# A nanobody against ribosomal protein uL13

The target is large ribosomal subunit protein uL13 from the Parcubacteria group.

Target sequence: MTMARIIHTIDAADKIAGRLASQIAVLLQGKHKPSYQPNIDGGDAVHIENAGKMRFSGKKLEKKVYHRFTGYPGGIRTTRLSELFENRPEHVLRMMVQNMLPKNKLRNGMLKRLSFVKDKK

Starting nanobody, numbered sequentially along the chain: QVQLQESGGGLVQAGGSLRLSCAASGSISEMDIMGWYRQAPGKQREFVAISLIFGSTYAGSVKGRFTISRDNAKNTVYLQMNSLEPEDTAVYYCNVVQLRNKYWGQGTQVTVSA

Folding the sequences together gives this model.
Amino acid sequence: MTMARIIHTIDAADKIAGRLASQIAVLLQGKHKPSYQPNIDGGDAVHIENAGKMRFSGKKLEKKVYHRFTGYPGGIRTTRLSELFENRPEHVLRMMVQNMLPKNKLRNGMLKRLSFVKDKK
Amino acid sequence: QVQLQESGGGLVQAGGSLRLSCAASGSISEMDIMGWYRQAPGKQREFVAISLIFGSTYAGSVKGRFTISRDNAKNTVYLQMNSLEPEDTAVYYCNVVQLRNKYWGQGTQVTVSA
Repeated sequence: MTMARIIHTIDAADKIAGRLASQIAVLLQGKHKPSYQPNIDGGDAVHIENAGKMRFSGKKLEKKVYHRFTGYPGGIRTTRLSELFENRPEHVLRMMVQNMLPKNKLRNGMLKRLSFVKDKK
Repeated sequence: QVQLQESGGGLVQAGGSLRLSCAASGSISEMDIMGWYRQAPGKQREFVAISLIFGSTYAGSVKGRFTISRDNAKNTVYLQMNSLEPEDTAVYYCNVVQLRNKYWGQGTQVTVSA
């Protein structure tokens, strides 16, 4: 494939996280391109600003939880969305996008093209 | 289903301007991605511009000359094309991209004479 990847710089401030994640997933897959083929990783790169300023619809921030098997003593771990978003907003958006991508061999490459611009402090 | 209607194409001399419009109807949301692509004779369809909920992205060859804008109340995307050059001659296509579907318009011809 000779098509150049496009870099999309996106300000996440005041955007509903689920809606933003959906657009990011389309861009990373390249579904917006006429040349899209599901077995070829021809998607774009996405750079996110201000992930910590995202909003959530309804009461998801208060009520959503994540369950993970940690692989260490203590077994299953439960983390609230509010806690994860407060501490790691970039990770929250990345997880949401990951869940919207096809579970195939191209997914990790697509996710590597999602990056976050560090806020100046 | 989504239906797309492009308009605003035509013949223009080099250095001139045109404004393309694309009205979308049917099952469409302001969250859906709208954009413009073009296809010159004998070439592959290429990216021109895309309108996202938070901004716009342009092909390098049109950046600074073309401006995409969107009126969400009318579900219409526009392409303002300034400083047109003969190499901009192409059929311009609007598209709408949803998570599971994409739709194309029938295209509008833009011809730029030297």

All structures here are computed, and the effect of each mutation is inferred from those predictions rather than measured.

## CDR1 and CDR3 near target Arg19 and His32

The E30D variant is expected to bind about as well as its parent, the starting design. Glu30 in CDR1 only grazes Arg19 on the target's helix, and the shorter Asp makes no lasting contact. Elsewhere, binder Asn95 gains a hydrogen bond to the backbone of target His32, while binder Ile53 loses its packing against target Gln23. The acid at position 30 seems to contribute little, and the parent stays.

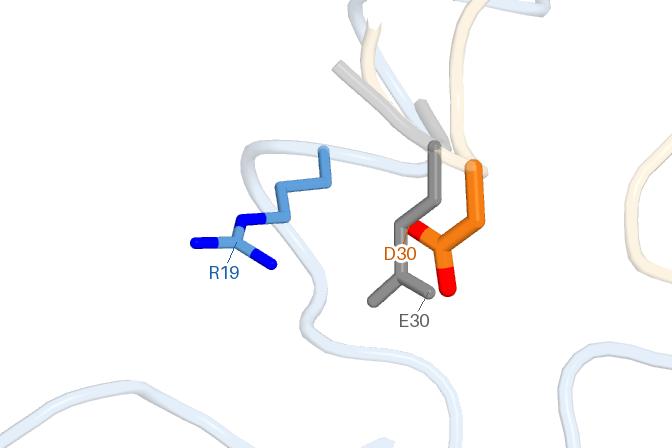
E30D near target Arg19, with the old side chain in gray, the new one in orange and target residues in blue. Each close-up shows one of several predicted models, with close polar atoms joined by dashes; some don't hold up in repeat predictions, and the text doesn't count them.

With V97Q, the nanobody is expected to be a weaker binder, and the mutation is dropped. Val97 in CDR3 rests against His32 in a target loop. The variant cannot be placed reliably on the target, so its contacts are unknown. Glutamine is longer than valine and ends in a polar amide, which may be hard to accommodate against the histidine ring.

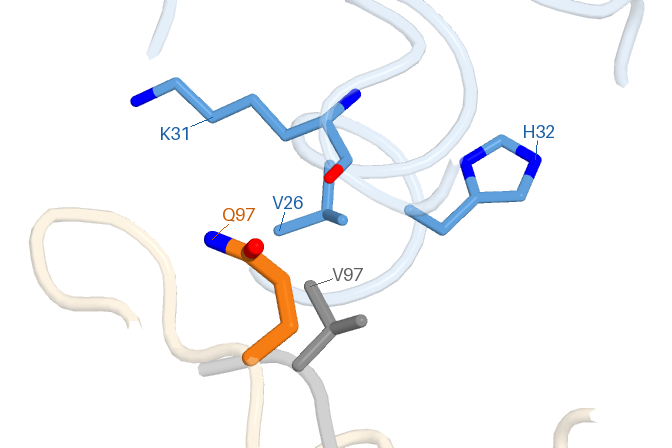
V97Q with target Val26, Lys31 and His32.

S29D leaves predicted binding essentially unchanged and is not kept. Ser29 in CDR1 has no consistent partner on the target. The variant's placement is uncertain, so we cannot say whether the new carboxylate reaches a positive side chain.

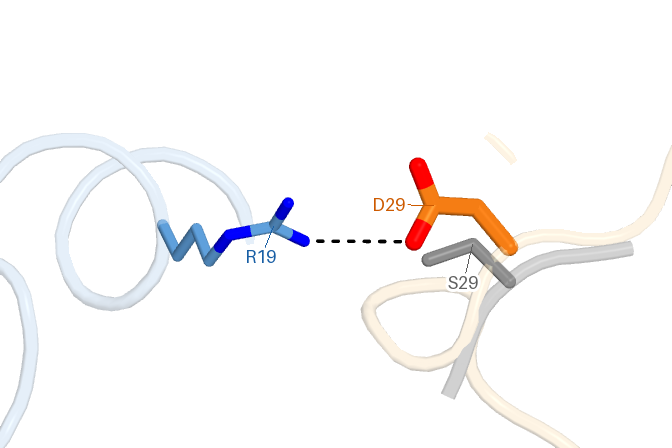
S29D near target Arg19.

## The target helix and the loop after it

I33T+F54L is expected to give a weaker binder and is set aside. In the parent, Ile33 of CDR1 lies against Gln23 and Val26 of the target helix, and Phe54 of CDR2 touches target Ile10, Lys15 and Leu20. No dependable binding geometry emerges for the variant. Threonine puts a hydroxyl into a largely nonpolar contact, a plausible cost, but the two mutations cannot be judged separately.

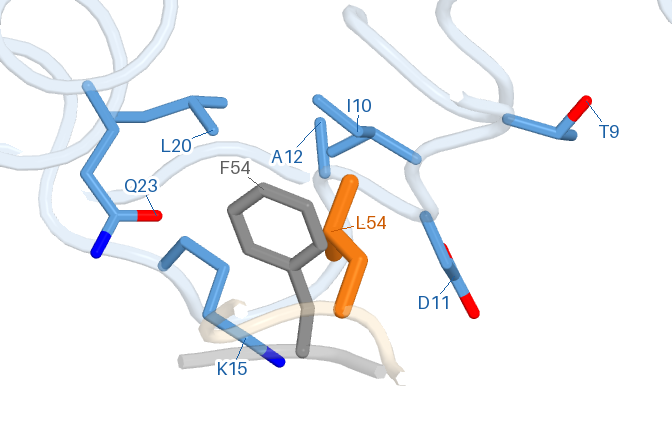
F54L, laid onto the parent's pose, with target Ile10, Asp11, Lys15, Leu20 and Gln23.

A stronger binder is expected from D32H, which becomes the new parent. Asp32 in CDR1 only brushes target Gln23, and the histidine replacing it has no stable contact. The gains appear elsewhere: framework Tyr37 and Gln44 meet target Met3 and Met1, respectively, and Leu52 of CDR2 reaches target Ile10. Local contacts do not explain the result, although a change in how CDR1 sits might.

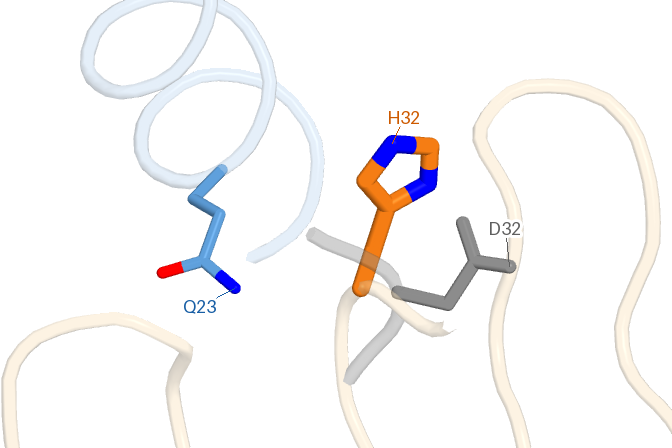
D32H near target Gln23.

The I33L+V97A variant is predicted to be on a par with the parent. Binder Ile33 touches only target Gln23 in this parent, whereas Leu also reaches Val26 and Leu27. Ala97 keeps valine's contact with target His32. In CDR3, Asn95 settles against that same histidine, and Leu99 gains contact with target Val26 and a backbone hydrogen bond to Lys31. The added contacts bring no net benefit, and neither mutation is retained.

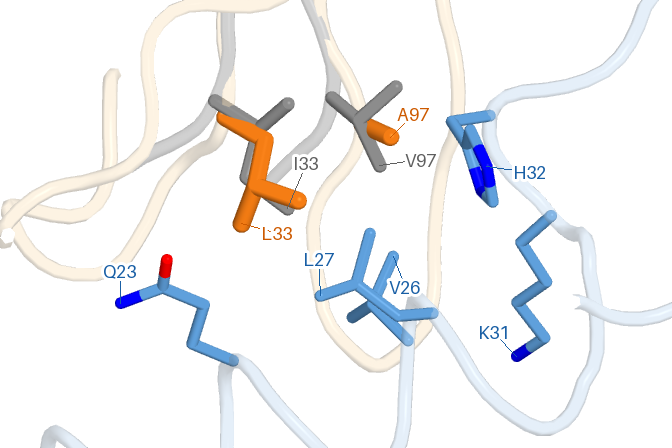
I33L+V97A with target Gln23, Val26, Leu27, Lys31 and His32.

R100N makes no real difference to expected binding, so Arg stays. Arg100 in CDR3 has no regular target contact, while Asn hydrogen-bonds to target Lys31. Binder Gln44 also loses touch with target Met1. A hydrogen bond at an exposed edge competes with water, which may be why this one adds so little.

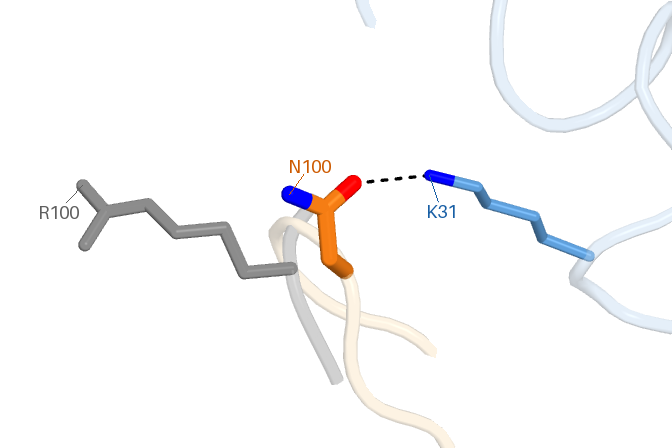
R100N with target Lys31.

## CDR2 between the helix and the strand

I53S is expected to be a weaker binder than the parent and is discarded. Ile53 in CDR2 holds target Gln23 through both a backbone hydrogen bond and side-chain packing. Serine still hydrogen-bonds to Gln23, but the packing is gone. The likely lesson is that this position needs nonpolar bulk, for which a small polar group is a poor substitute.

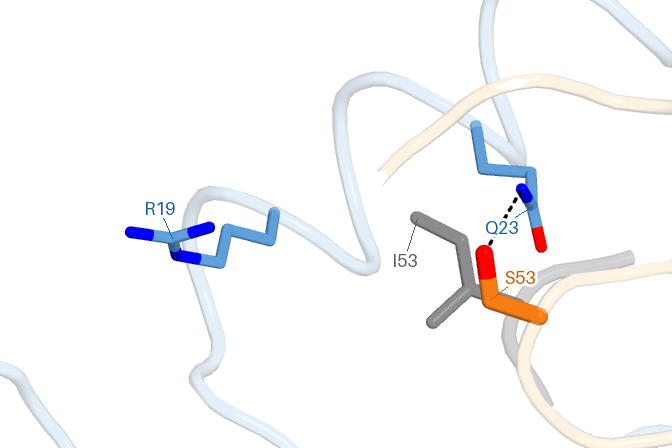
I53S with target Arg19 and Gln23.

L52I+F54S is expected to be a stronger binder, and both CDR2 mutations are carried forward. Leu52 touches target Ile10, Gln23 and Leu27, and Ile keeps all but Gln23. Phe54 spreads over target Ile10, Lys15, Arg19, Leu20 and Gln23, whereas Ser meets only Ile10.

Neighboring contacts grow, however: binder Ile53 reaches target Lys15, Ile33 reaches Leu27, and framework Phe47 reaches Met3. The large ring may have kept the loop from settling, though this variant alone cannot apportion the gain between its mutations.

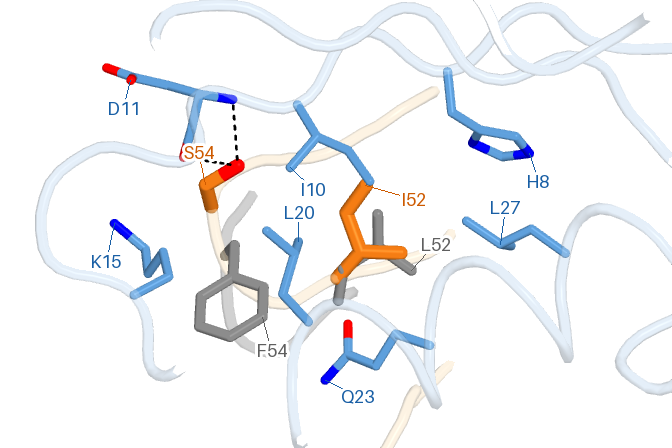
L52I+F54S with target His8, Ile10, Asp11, Lys15, Leu20, Gln23 and Leu27.

I52L, a reversion, is expected to make a stronger binder still and gives the next parent. Leucine keeps isoleucine's contacts with target Ile10 and Leu27 and adds His8 on the strand. Branching farther from the backbone, it probably fits better between strand and helix. This design differs from the D32H parent only by F54S, so the serine accounts for the predicted gain over that parent.

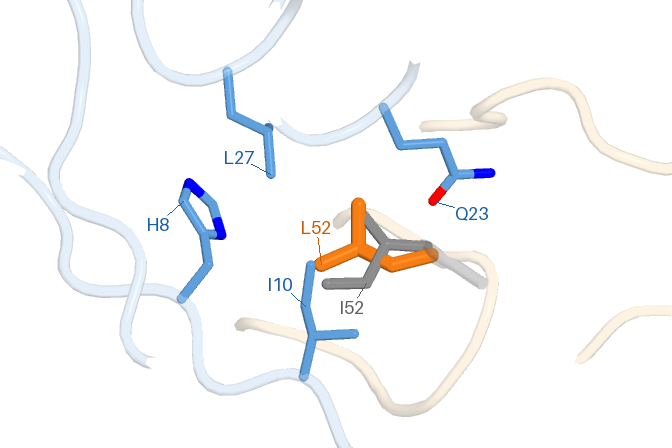
I52L with target His8, Ile10, Gln23 and Leu27.

For I33V+S54G the expectation is a stronger binder, and the pair is adopted. Binder Val33 retains isoleucine's contacts with target Gln23 and Val26 but gives up Leu27. Ser54 in this parent leans on target Asp11 and hydrogen-bonds to its backbone, while Gly54 pairs with Asp11 backbone to backbone. In CDR1, His32 takes over from Met31 against target Arg19.

Glycine has no side chain and can adopt unusual backbone angles, which may let CDR2 approach the strand closely. Neither mutation is tested alone, so the credit belongs to the pair.

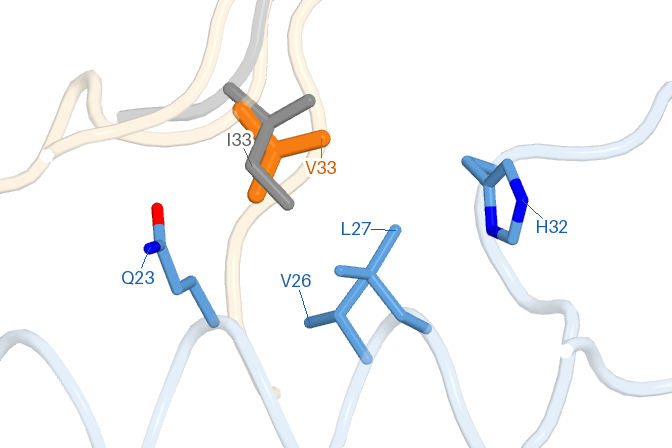
I33V with target Gln23, Val26, Leu27 and His32.

## Side chains facing target His32 and Lys15

V97L is expected to yield a weaker binder, so valine remains. Both side chains touch target Val26, Lys31 and His32, and the differences lie in CDR1. Binder Val33 loses target Gln23 and Val26, and binder His32 loses Arg19, although Glu30 gains a salt bridge to that arginine. The larger leucine may prop the nanobody away from the helix. A size limit would also fit the weaker prediction for Gln and the tolerance of Ala alongside I33L.

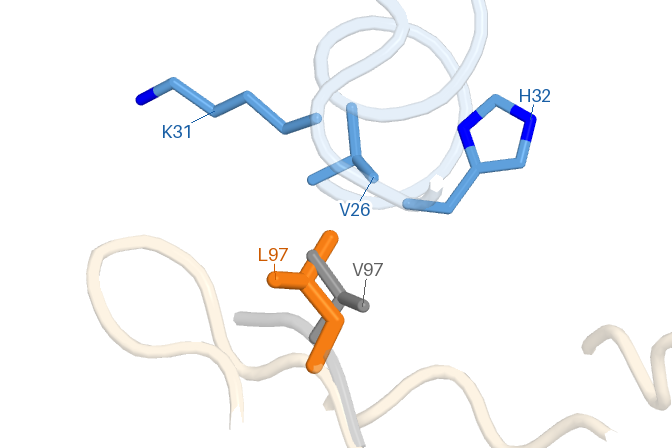
V97L with target Val26, Lys31 and His32.

A much weaker binder is expected from I50V+G54R, and the parent is kept. Ile50 in CDR2 lies against target His32, and Gly54 makes the backbone bond with target Asp11. The variant has no trustworthy docked structure. Valine shortens the first contact, while arginine brings bulk and positive charge near target Lys15, at a position where small residues have fared best. Either could contribute.

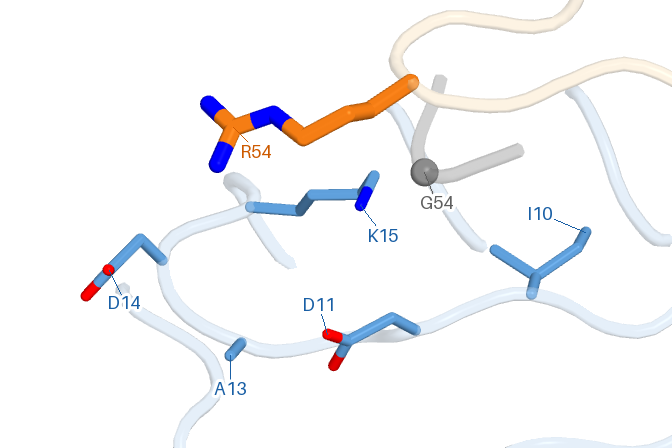
G54R with target Ile10, Asp11, Asp14 and Lys15.

I50P+I53R is also expected to be a far weaker binder and goes no further. In the parent, Ile50 contacts target His32, and Ile53 lies along target Lys15, Arg19 and Gln23, with its backbone bonded to Gln23. The variant's position on the target is unresolved. Proline lacks a backbone NH and could distort the strand leading into CDR2, and Arg53 would face a positively charged patch. These possible costs cannot be separated.

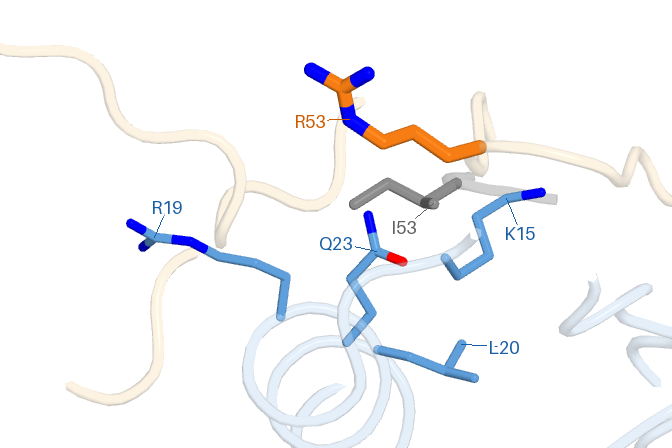
I53R with target Lys15, Arg19, Leu20 and Gln23.

## The flanks of CDR2 and the tip of CDR3

Predicted binding holds steady with I53L, and the parent keeps Ile. Leucine preserves the contacts with target Lys15 and Arg19 and the backbone bond to Gln23, while trading packing against Gln23 for Leu20. Set beside I53S, this suggests that hydrocarbon bulk matters more than exact branching. Such a side chain can lie along the nonpolar stems of lysine and arginine.

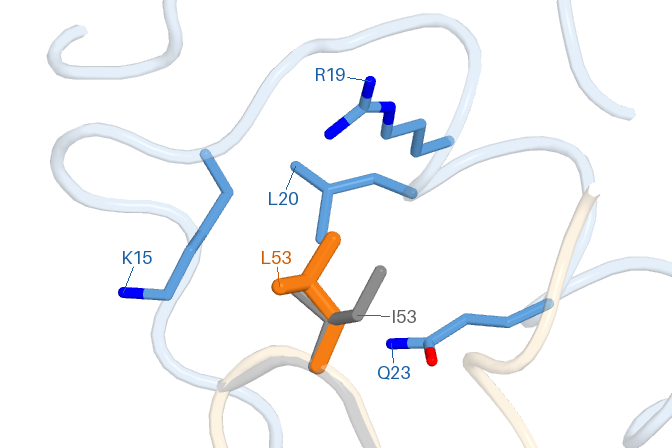
I53L with target Lys15, Arg19, Leu20 and Gln23.

The T57S variant is expected to be neither a stronger nor a weaker binder, and it is not adopted. Thr57 in CDR2 hydrogen-bonds to target His8 and rests against it, and serine does both as well. Threonine's extra methyl group appears dispensable.

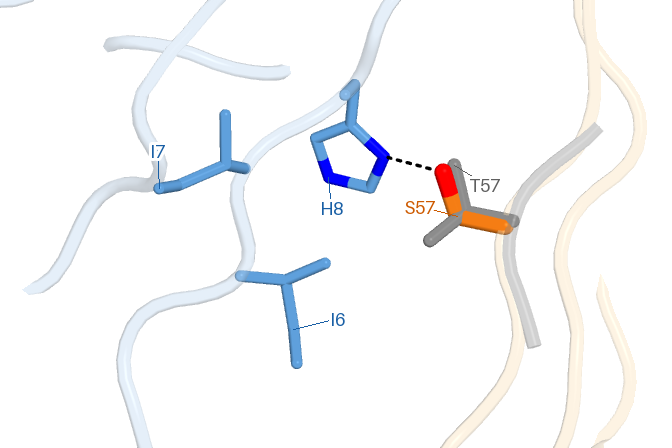
T57S with target Ile6, Ile7 and His8.

R100E is predicted to bind much as the parent does, and the parent stands. Binder Arg100 makes only glancing contact with target Lys31, and Glu forms no persistent interaction despite its complementary charge. With Arg, Asn and Glu all faring alike, this position probably faces mostly solvent.

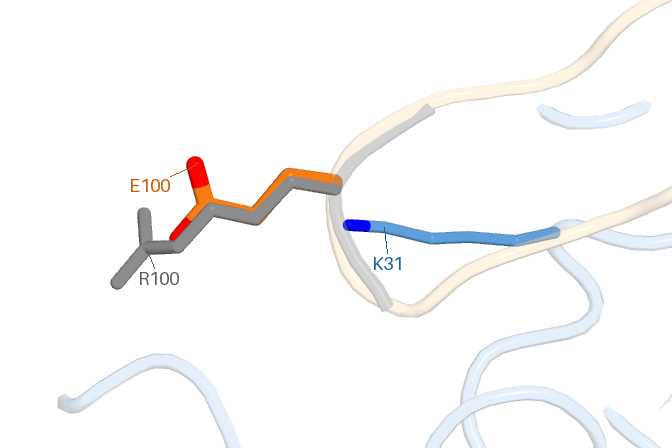
R100E near target Lys31.

## What this target wants from a binder

The best design overall carries D32H+I33V+F54G relative to the start. It is expected to be a much stronger binder than the starting nanobody, and its interface is predicted with confidence.

Final sequence: QVQLQESGGGLVQAGGSLRLSCAASGSISEMHVMGWYRQAPGKQREFVAISLIGGSTYAGSVKGRFTISRDNAKNTVYLQMNSLEPEDTAVYYCNVVQLRNKYWGQGTQVTVSA

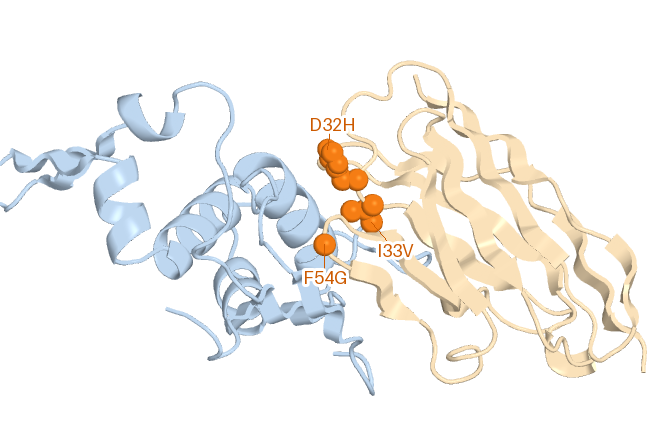
The final complex, with the target in pale blue, the binder in pale orange and the side chains that differ from the start as orange spheres.

Along the target's strand and helix, the predictions favor a closely fitted CDR2. Binder position 52 prefers Leu to Ile, bridging target His8 and Ile10 to Gln23 and Leu27. Position 53 suits Ile or Leu, lying along target Lys15 and Arg19 with a backbone bond to Gln23. Position 54 does best when small, with Ser or Gly bonding to the backbone of target Asp11. Either Thr or Ser at 57 supplies a hydroxyl for target His8.

In CDR1, the predictions favor His over Asp at 32, next to target Arg19 in the final design. An aliphatic residue at 33 covers target Gln23 and Val26.

At the target loop from Lys31 to Pro34, they favor a compact nonpolar residue such as Val at binder position 97. Ile50 is best left against target His32, though it is never changed alone. Binder Tyr37, Asn95, Leu99 and Lys102 hydrogen-bond to this loop, and Tyr37, Arg45 and Trp104 surround target Pro34. These residues are never mutated, so their importance rests on modelled contacts alone.

The predictions argue against Gln or Leu at binder position 97, Ser at 53 and a return to Phe at 54. Arg at 53 or 54, Val or Pro at 50, Thr at 33 and Leu at 54 are suspect, but only as members of unfavorable pairs. The changes tried at 29, 30 and 100 offer no predicted gain, so the fit of the central side chains appears to matter more than charge at the rim.